# Shaping a minibinder for the putative phosphatase YcdX

How can a small protein hold a surface where greasy side chains, positive charges and exposed backbone lie side by side? Nonpolar groups favor burial, while charged and polar groups need partners to replace the water they lose. This mixture is the problem posed by a site on YcdX, a putative phosphatase from Eubacteriales.

Target sequence: MKMLVDLHTHTISSGHAYSTISENALAASRKGLQLLGMTDHGPSMLGAPSLYHFGNLAIMPEELYGVRILPGVEANIISHEGELDLPINYLTRMKLVLAGLHVQCYPGGTIEQNTQAYIKAMENPFTDMMVHPGRPEFELDLEKIAYMSAQLQVPVEINNSSLAAGKKETQENCHRFASYMAKYKGPIIIGSDAHFWDRVGVFDRSLQLVEDAGILEDQILNISPQRVLDYLQDRRRRRFTTI

Starting binder sequence: MSEKEKQKVKEVVELGKKLGLTDDEISKIEKKLKQNFEDAGGYEETVKEIYQFTLEHAEEIAKKKQ

The two are predicted to dock like this:
């Protein structure tokens, strides 16, 4: 399987990433990617950009080096109720909204509270996709997350950096999650979570896991830029037209 | 809402009437459009996108009645 899309990348704006969007787009182009998400951390993370950054993303060109750019955010879940760390009027401006749990931003809780927070963020009509379940800082009911992803048709990430970082517990959790995604046939994205340009489009660990779990090609949005774009357009249309 | 946004709401209501949508359908579209414009916070690109999707949605409703 060849991935043509990387939706989960960071720039120097995230505070602990060290490449510009131009560097990431050039790396994406050299690897044959056609669509790139610019998804820096939301403002509640220390060192991440303020709302002013997110309010000015419209200046981004549609393409860099022949790669389409989706200006967006990796929004932080900040409560047990699944609230995101950007106001609605900023979320509507994003071309891509990823949402996930981070230690610096979310208070933590029981497995039930953490799972509720994650699922409520997934149910939020302003969330496009969910990221990196399986990191051990917050215990999650991974089967319930996979089930809800399939019911809601909200993609959930198989994160390459989580697998590459190498902690045994994280790898075990990601294997369990991938097995549940195969069982329930929910939609997935594969993200690099690149913090430096040379990691853009690096999916080797995620691809191996997806193959080992028996996840089908028709579950994976990254194979086709058009699958991603059609999903995002359909989600925005429903957001703006559903009572 | 800005005056431009208010005018767009009037245009959509009038289009709904021309297309033969029911008063209930038009009321639901109008309410959602106003909420969407409020959520957009005056951001022009998003306002344009909302308006276009709303026109398409009204036309889809009318087409299903044929």

The helical, 66-residue binder lies mainly against the target's C-terminal stretch, from Arg236 to Ile243, where a helix runs out into a loop. All structures and binding effects here are computed, not measured. Each variant is compared with the baseline, the best design up to that point.

## Phe53→Glu

Phe53, in the binder's third helix, rests against the target's Gln233, Arg236, Arg237 and Phe240. Replacing it with glutamate would impair recognition of the target. True?

Result: True; predicted recognition is impaired, and the baseline stays. The binder shifts, and Glu53 lies along the target's Arg238 to Thr241, hydrogen bonding to backbone and to Thr241. Other contacts form, but binder Lys28 loses target Ile243, and binder Lys32 loses target Arg239 and Phe240. The new bonds apparently cannot repay the loss of a nonpolar face and the original pose.

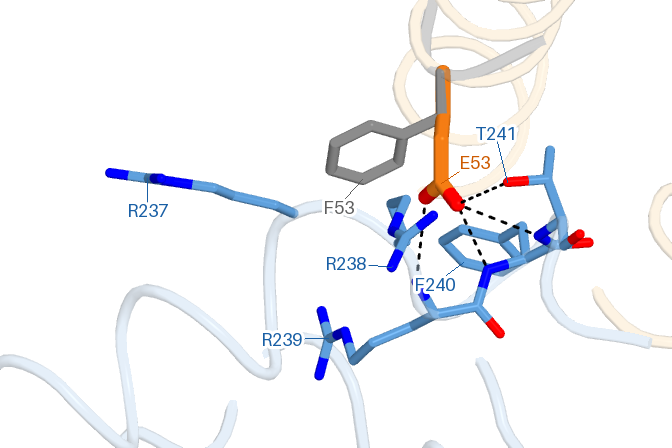
Phe53→Glu near target Arg237 to Thr241, with the old binder laid onto the new pose, the old side chain gray, the new one orange and target residues blue. Only one of the repeated predictions is pictured each time, with dashes for its possible hydrogen bonds; the discussion ignores those that don't recur across predictions.

## Phe53→Asp

The same binder phenylalanine, lying among the target's Arg236, Arg237 and Phe240, now becomes aspartate. What does this do to binding?

Result: It impairs predicted binding, and Phe53 stays. The variant cannot be placed reliably, so its contacts are unknown. Both acidic replacements suggest that this position needs nonpolar surface, despite the nearby arginines.

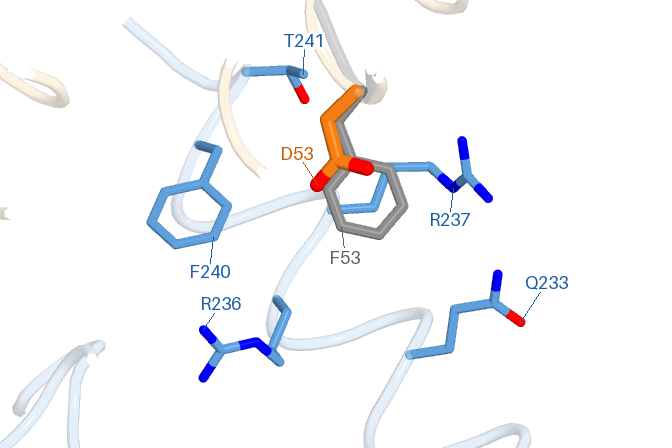
Phe53→Asp, laid onto the earlier pose, with target Gln233, Arg236, Arg237, Phe240 and Thr241.

## His57→Phe

One turn along the third helix, binder His57 touches the target's Thr241. In which direction does phenylalanine shift affinity?

Result: Upward; predicted affinity rises, and Phe57 joins the baseline. The new ring touches Thr241 and also reaches the target's Ile243, although binder Lys32 loses a hydrogen bond to the backbone of target Thr242. A nonpolar ring probably suits the isoleucine and the threonine's methyl group better than polar histidine does.

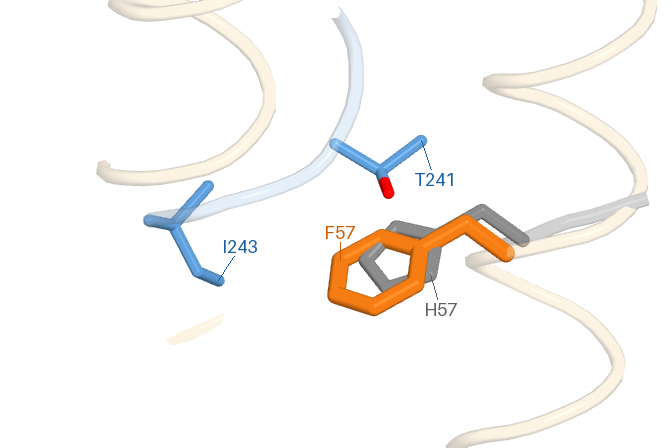
His57→Phe beside target Thr241 and Ile243.

## Ile50→Ala

Binder Ile50, also in the third helix, leans on the target's Phe240. Trimming it to alanine would impair recognition. True?

Result: Not true; recognition is predicted to improve, and Ala50 is carried forward. Alanine still touches Phe240, which now meets binder Thr46 too. Binder Lys32 gains contact with target Thr242 and binder Asp39 with target Phe126, while binder Glu49 lies less closely against target Arg236. The smaller side chain may give the Phe240 ring room to settle against the helix.

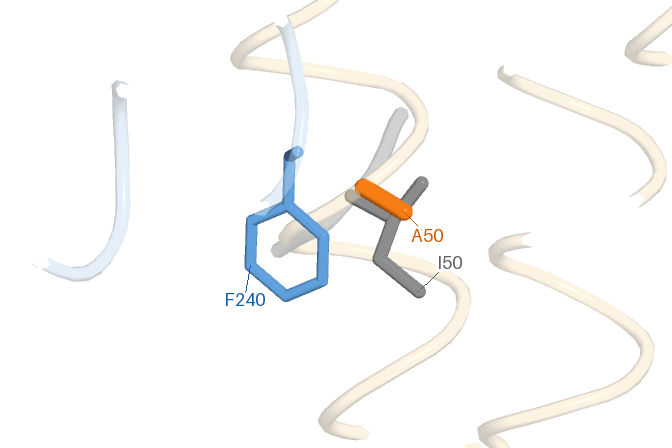
Ile50→Ala beside target Phe240.

## Glu45→Ser/Phe57→Trp

In the binder's third helix, Glu45 forms a salt bridge with target Lys95, and Phe57 covers target Thr241 and Ile243. What do serine and tryptophan, respectively, do to binding?

Result: Together they impair predicted binding, and neither is kept. Ser45 has no lasting contact with the target, while Trp57 keeps the same partners as phenylalanine. Elsewhere, binder Tyr43 gains target Ala58, binder Lys32 regains its bond to target Thr242, and binder Asp39 loses target Phe126. The missing salt bridge or the bulkier ring could be responsible; this variant cannot separate them.

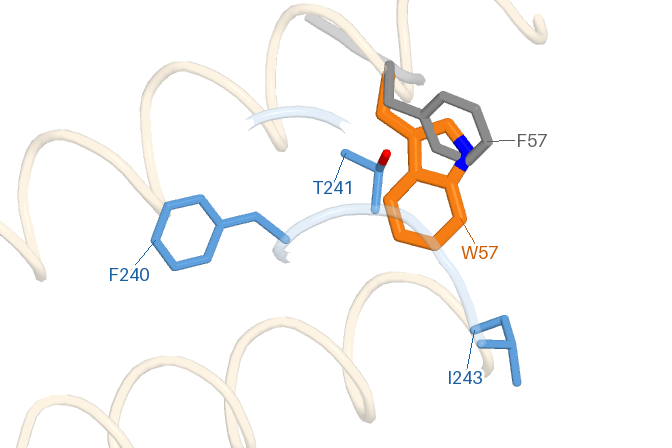
Phe57→Trp with target Phe240, Thr241 and Ile243.

## Phe53→Leu

In the current baseline, binder Phe53 touches the target's Arg237 and Phe240. Which way does leucine move affinity?

Result: Neither way; predicted affinity is about the same, and the baseline is unchanged. Leu53 touches both target residues, which suggests that nonpolar bulk serves here without an aromatic ring. The salt bridge between binder Glu45 and target Lys95 disappears with no evident net cost.

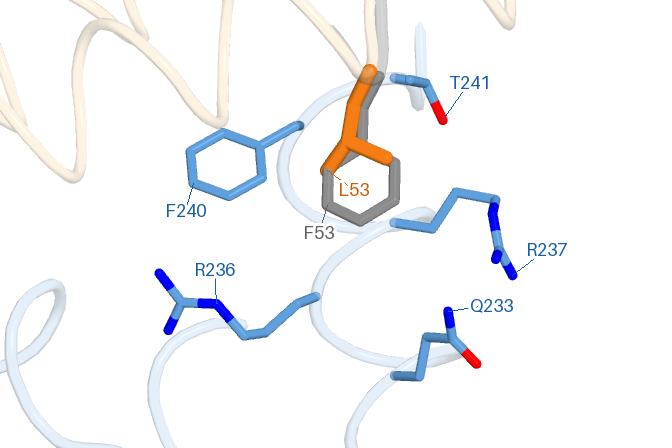
Phe53→Leu with target Gln233, Arg236, Arg237, Phe240 and Thr241.

## Phe57→Leu/Ala58→Ile

Binder Phe57 lies on target Thr241 and Ile243, while its helix neighbor, binder Ala58, has no regular partner on the target. Changing them to leucine and isoleucine would impair recognition. True?

Result: Not true; modelled recognition improves, and both replacements enter the baseline. Leu57 touches the same target residues, and Ile58 remains out of steady contact, so the contacts do not explain the gain. Leucine might fit more comfortably, or isoleucine might support the binder's own fold, but neither can be credited alone.

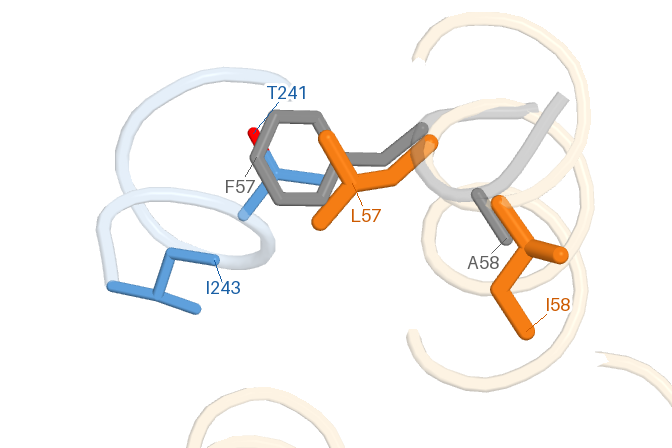
Phe57→Leu/Ala58→Ile with target Thr241 and Ile243.

## Glu49→Ser

Glu49, in the binder's third helix, forms a salt bridge with target Arg236 and touches target Phe240. How does serine affect binding?

Result: It impairs computed binding, so Glu49 stays. Ser49 still touches Phe240, but it is short and uncharged. Because the salt bridge is the only contact lost, that charge pairing is the likely source of the difference.

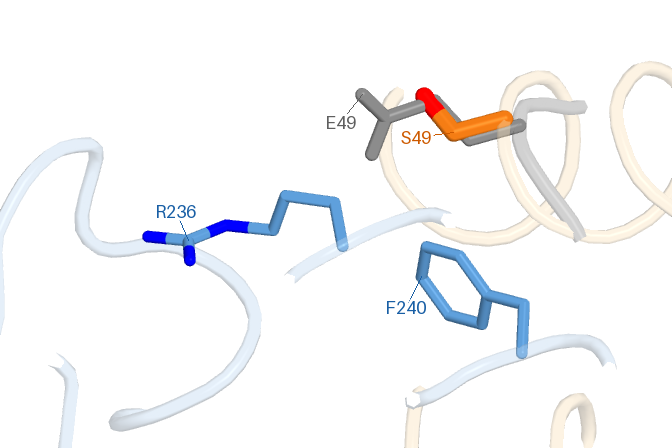
Glu49→Ser with target Arg236 and Phe240.

## Lys28→Ala/Asn36→Ala

In the binder's second helix, Lys28 rests on target Ile243, and Asn36 both touches target Phe240 and hydrogen bonds to its backbone. Where does affinity go when both become alanine?

Result: Downward; predicted affinity drops sharply, and the pair is discarded. No dependable bound arrangement emerges. Alanine has neither lysine's reach nor asparagine's amide, so the helix plausibly loses its hold on the target's tail, though the share of each replacement is unknown.

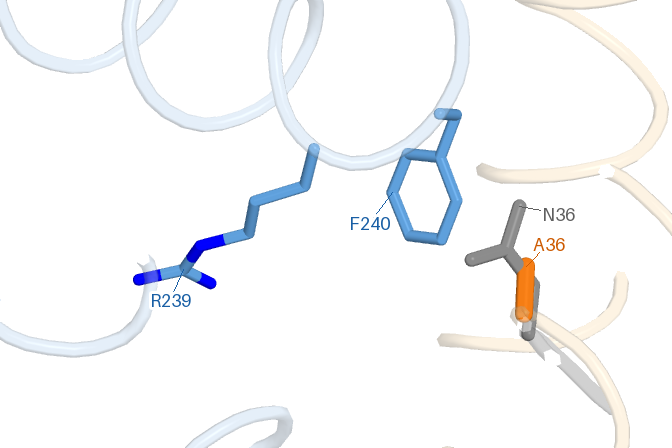
Asn36→Ala with target Arg239 and Phe240.

## Lys28→Glu/Leu57→Met

Binder Lys28 and Leu57 both touch target Ile243, and Leu57 also meets target Thr241. Glutamate at 28 with methionine at 57 would impair recognition. True?

Result: True; predicted recognition suffers, and the baseline stands. Glu28 still touches Ile243, but Met57 retains only Thr241. Binder Lys32 gains a bond to the backbone of target Thr242, and binder Phe53 gains target Gln233 and Arg236, without making up the deficit. Poorer cover of Ile243 is one possible cause, and the charge reversal is another.

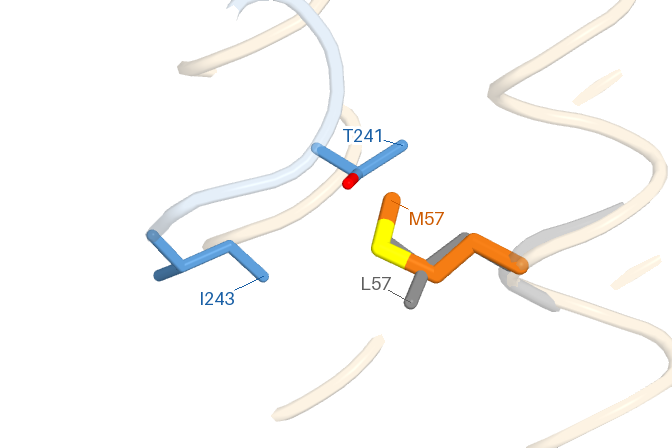
Leu57→Met with target Thr241 and Ile243.

## Phe53→Leu alongside Leu57 and Ile58

Binder Phe53 still touches target Arg237 and Phe240, but the baseline now carries Leu57 and Ile58. What does leucine at 53 do to binding in this setting?

Result: It enhances predicted binding, and Leu53 is adopted. Its own partners are unchanged, but binder Ile29 now reaches target Ile243, binder Glu49 lies against target Arg236, and binder Glu56 forms a salt bridge with target Arg237. The smaller side chain may let its neighbors close in. A replacement that looks neutral in one background can be worth testing in another.

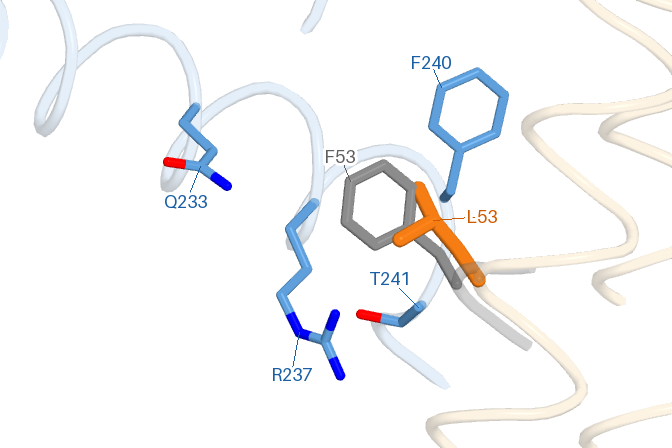
Phe53→Leu with target Gln233, Arg237, Phe240 and Thr241.

## Asn36→Trp

Binder Asn36 lies against target Phe240 and hydrogen bonds to its backbone. In which direction does tryptophan shift affinity?

Result: Downward; computed affinity falls steeply, and Asn36 stays. The binder's position becomes uncertain. Tryptophan probably cannot reproduce the amide's backbone bond and may crowd the site. This single replacement points to the importance of Asn36, as the earlier alanine pair could only hint.

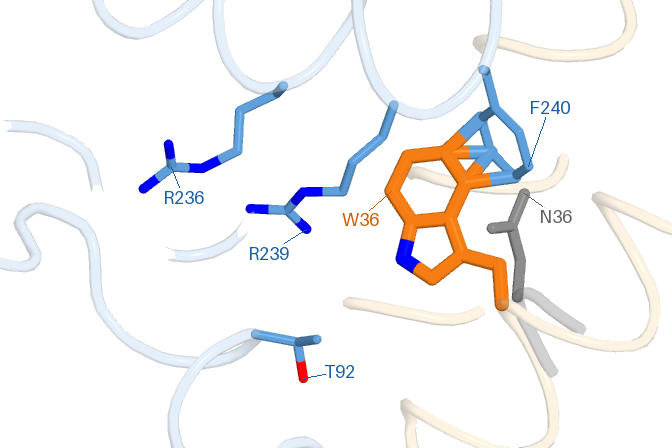
Asn36→Trp with target Thr92, Arg236, Arg239 and Phe240.

## Lys32→Glu/Glu49→Ala

Lys32, in the binder's second helix, hydrogen bonds to the backbone of target Arg239 and lies along target Phe240, Thr242 and Ile243. Binder Glu49 pairs with target Arg236 and touches Phe240. Glutamate at 32 with alanine at 49 would impair recognition. True?

Result: True; predicted recognition is severely impaired, and neither replacement survives. There is no trustworthy complex to inspect. Glutamate cannot donate lysine's hydrogen bond, and alanine cannot form a salt bridge, so both may contribute.

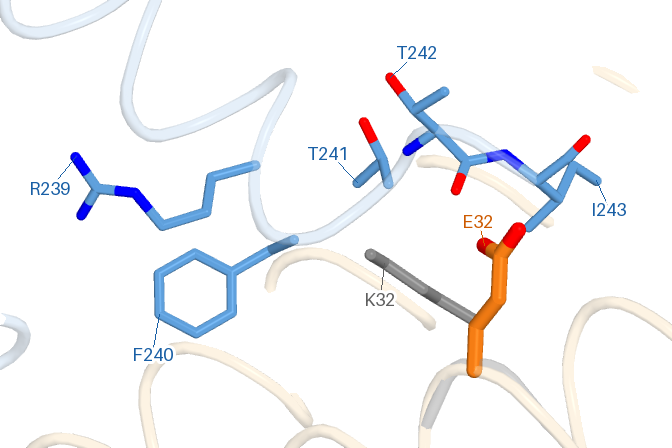
Lys32→Glu, laid onto the earlier pose, with target Arg239 to Ile243.

## Asp39→Asn

Late in the second helix, binder Asp39 touches target Ile88. What does asparagine do to binding?

Result: It leaves predicted binding about the same, and Asp39 is retained. Asn39 still touches Ile88, and its backbone gains a hydrogen bond to that of target Asn89. The negative charge seems dispensable here, and an added hydrogen bond need not bring a net gain.

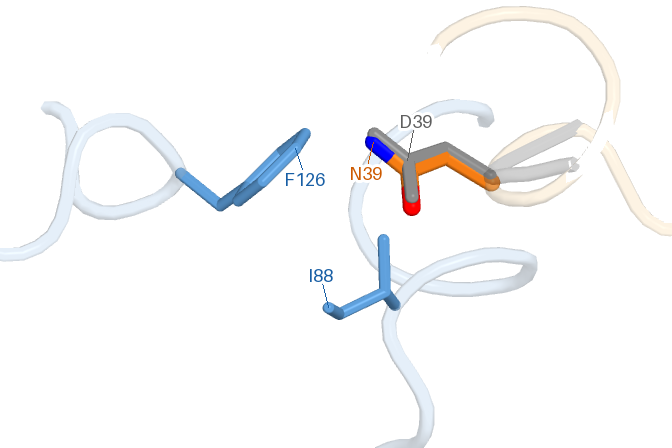
Asp39→Asn with target Ile88 and Phe126.

## Asp24→Glu/Ile58→Val

Neither Asp24, in the binder's second helix, nor Ile58, in its third, keeps up contact with the target. Which way do glutamate and valine move affinity?

Result: Neither way; affinity is expected to hold roughly steady, and the baseline stays. The new side chains also remain clear of the target, although binder Ile29 loses its touch on target Ile243. These conservative changes probably matter little because they lie outside the interface.

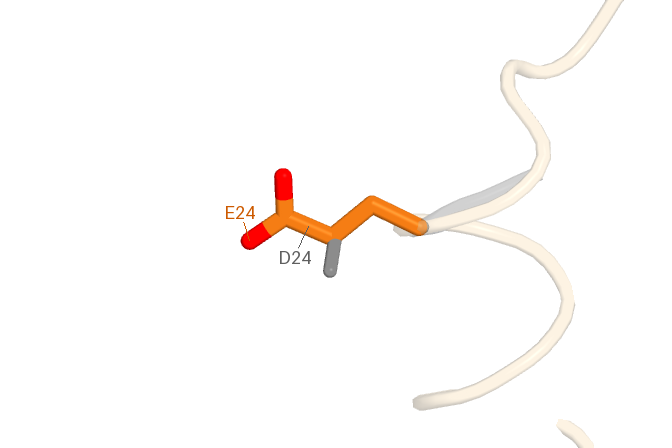
Asp24→Glu, with no target residue close enough to be drawn.

## Lys32→Ile/Gly41→Ser

Binder Lys32 bonds to the backbone of target Arg239 and runs along the target's tail, while Gly41, in a binder loop, only grazes target Asn89. Isoleucine at 32 with serine at 41 would impair recognition. True?

Result: True; modelled recognition is far poorer, and both replacements are dropped. The prediction gives no clear binding position. Isoleucine offers nonpolar surface but no side-chain hydrogen bond donor, which may explain the decline. Serine could also strain a loop that relies on glycine's flexibility.

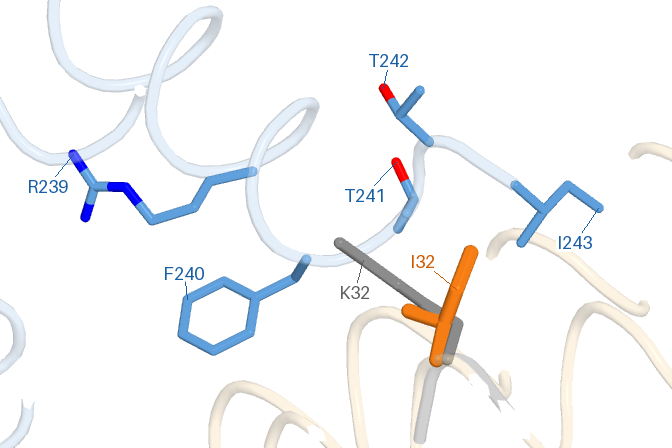
Lys32→Ile, laid onto the earlier pose, with target Arg239 to Ile243.

## Lys32→Leu/Tyr43→Lys

Binder Lys32 has the same backbone bond and tail contacts, and Tyr43, in the binder's loop, rests on target Arg93. What do leucine at 32 and lysine at 43 do to binding?

Result: They greatly impair predicted binding, and the baseline stands. Again the binder cannot be placed with confidence. Leucine cannot supply the backbone bond, and Lys43 may be repelled by Arg93. Every variant lacking Lys32 fares much worse, which implicates this lysine, although each also carries another replacement.

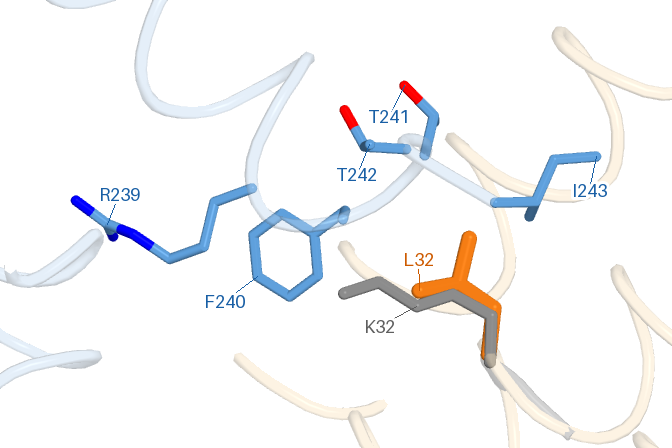
Lys32→Leu, laid onto the earlier pose, with target Arg239 to Ile243.

## What this target wants from a binder

The best design carries Ile50→Ala/Phe53→Leu/His57→Leu/Ala58→Ile. It is predicted to bind far better than the starting binder, with a confidently modelled interface.

Final binder sequence: MSEKEKQKVKEVVELGKKLGLTDDEISKIEKKLKQNFEDAGGYEETVKEAYQLTLELIEEIAKKKQ

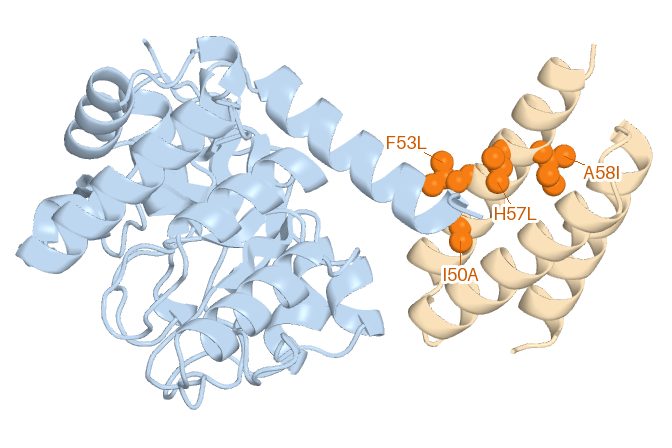
The final complex, with the target pale blue, the binder pale orange and the side chains that differ from the start as orange spheres.

The predictions favor a close, nonpolar fit around the target's Phe240 and Ile243. On the binder, that means small alanine at 50 and medium-sized leucines at 53 and 57. Binder Thr46 adds cover for Phe240, and binder Lys28 and Ile29 do so for Ile243. Ile58 accompanies a predicted gain, but its own role is unresolved.

They also favor keeping the polar partners around this patch. Binder Lys32 and Asn36 hydrogen bond to the backbone of target Arg239 and Phe240, respectively. Binder Glu49 pairs with target Arg236, while binder Glu56 and Glu60 pair with target Arg237. Of these glutamates, only Glu49 is tested directly. At the edge, binder Tyr43 rests on target Arg93, and binder position 39 accepts aspartate or asparagine.

The predictions argue against acidic side chains at binder position 53, tryptophan at 36 and serine at 49. On the less direct evidence of paired replacements, they also discourage giving up Lys32 or placing tryptophan or methionine at 57.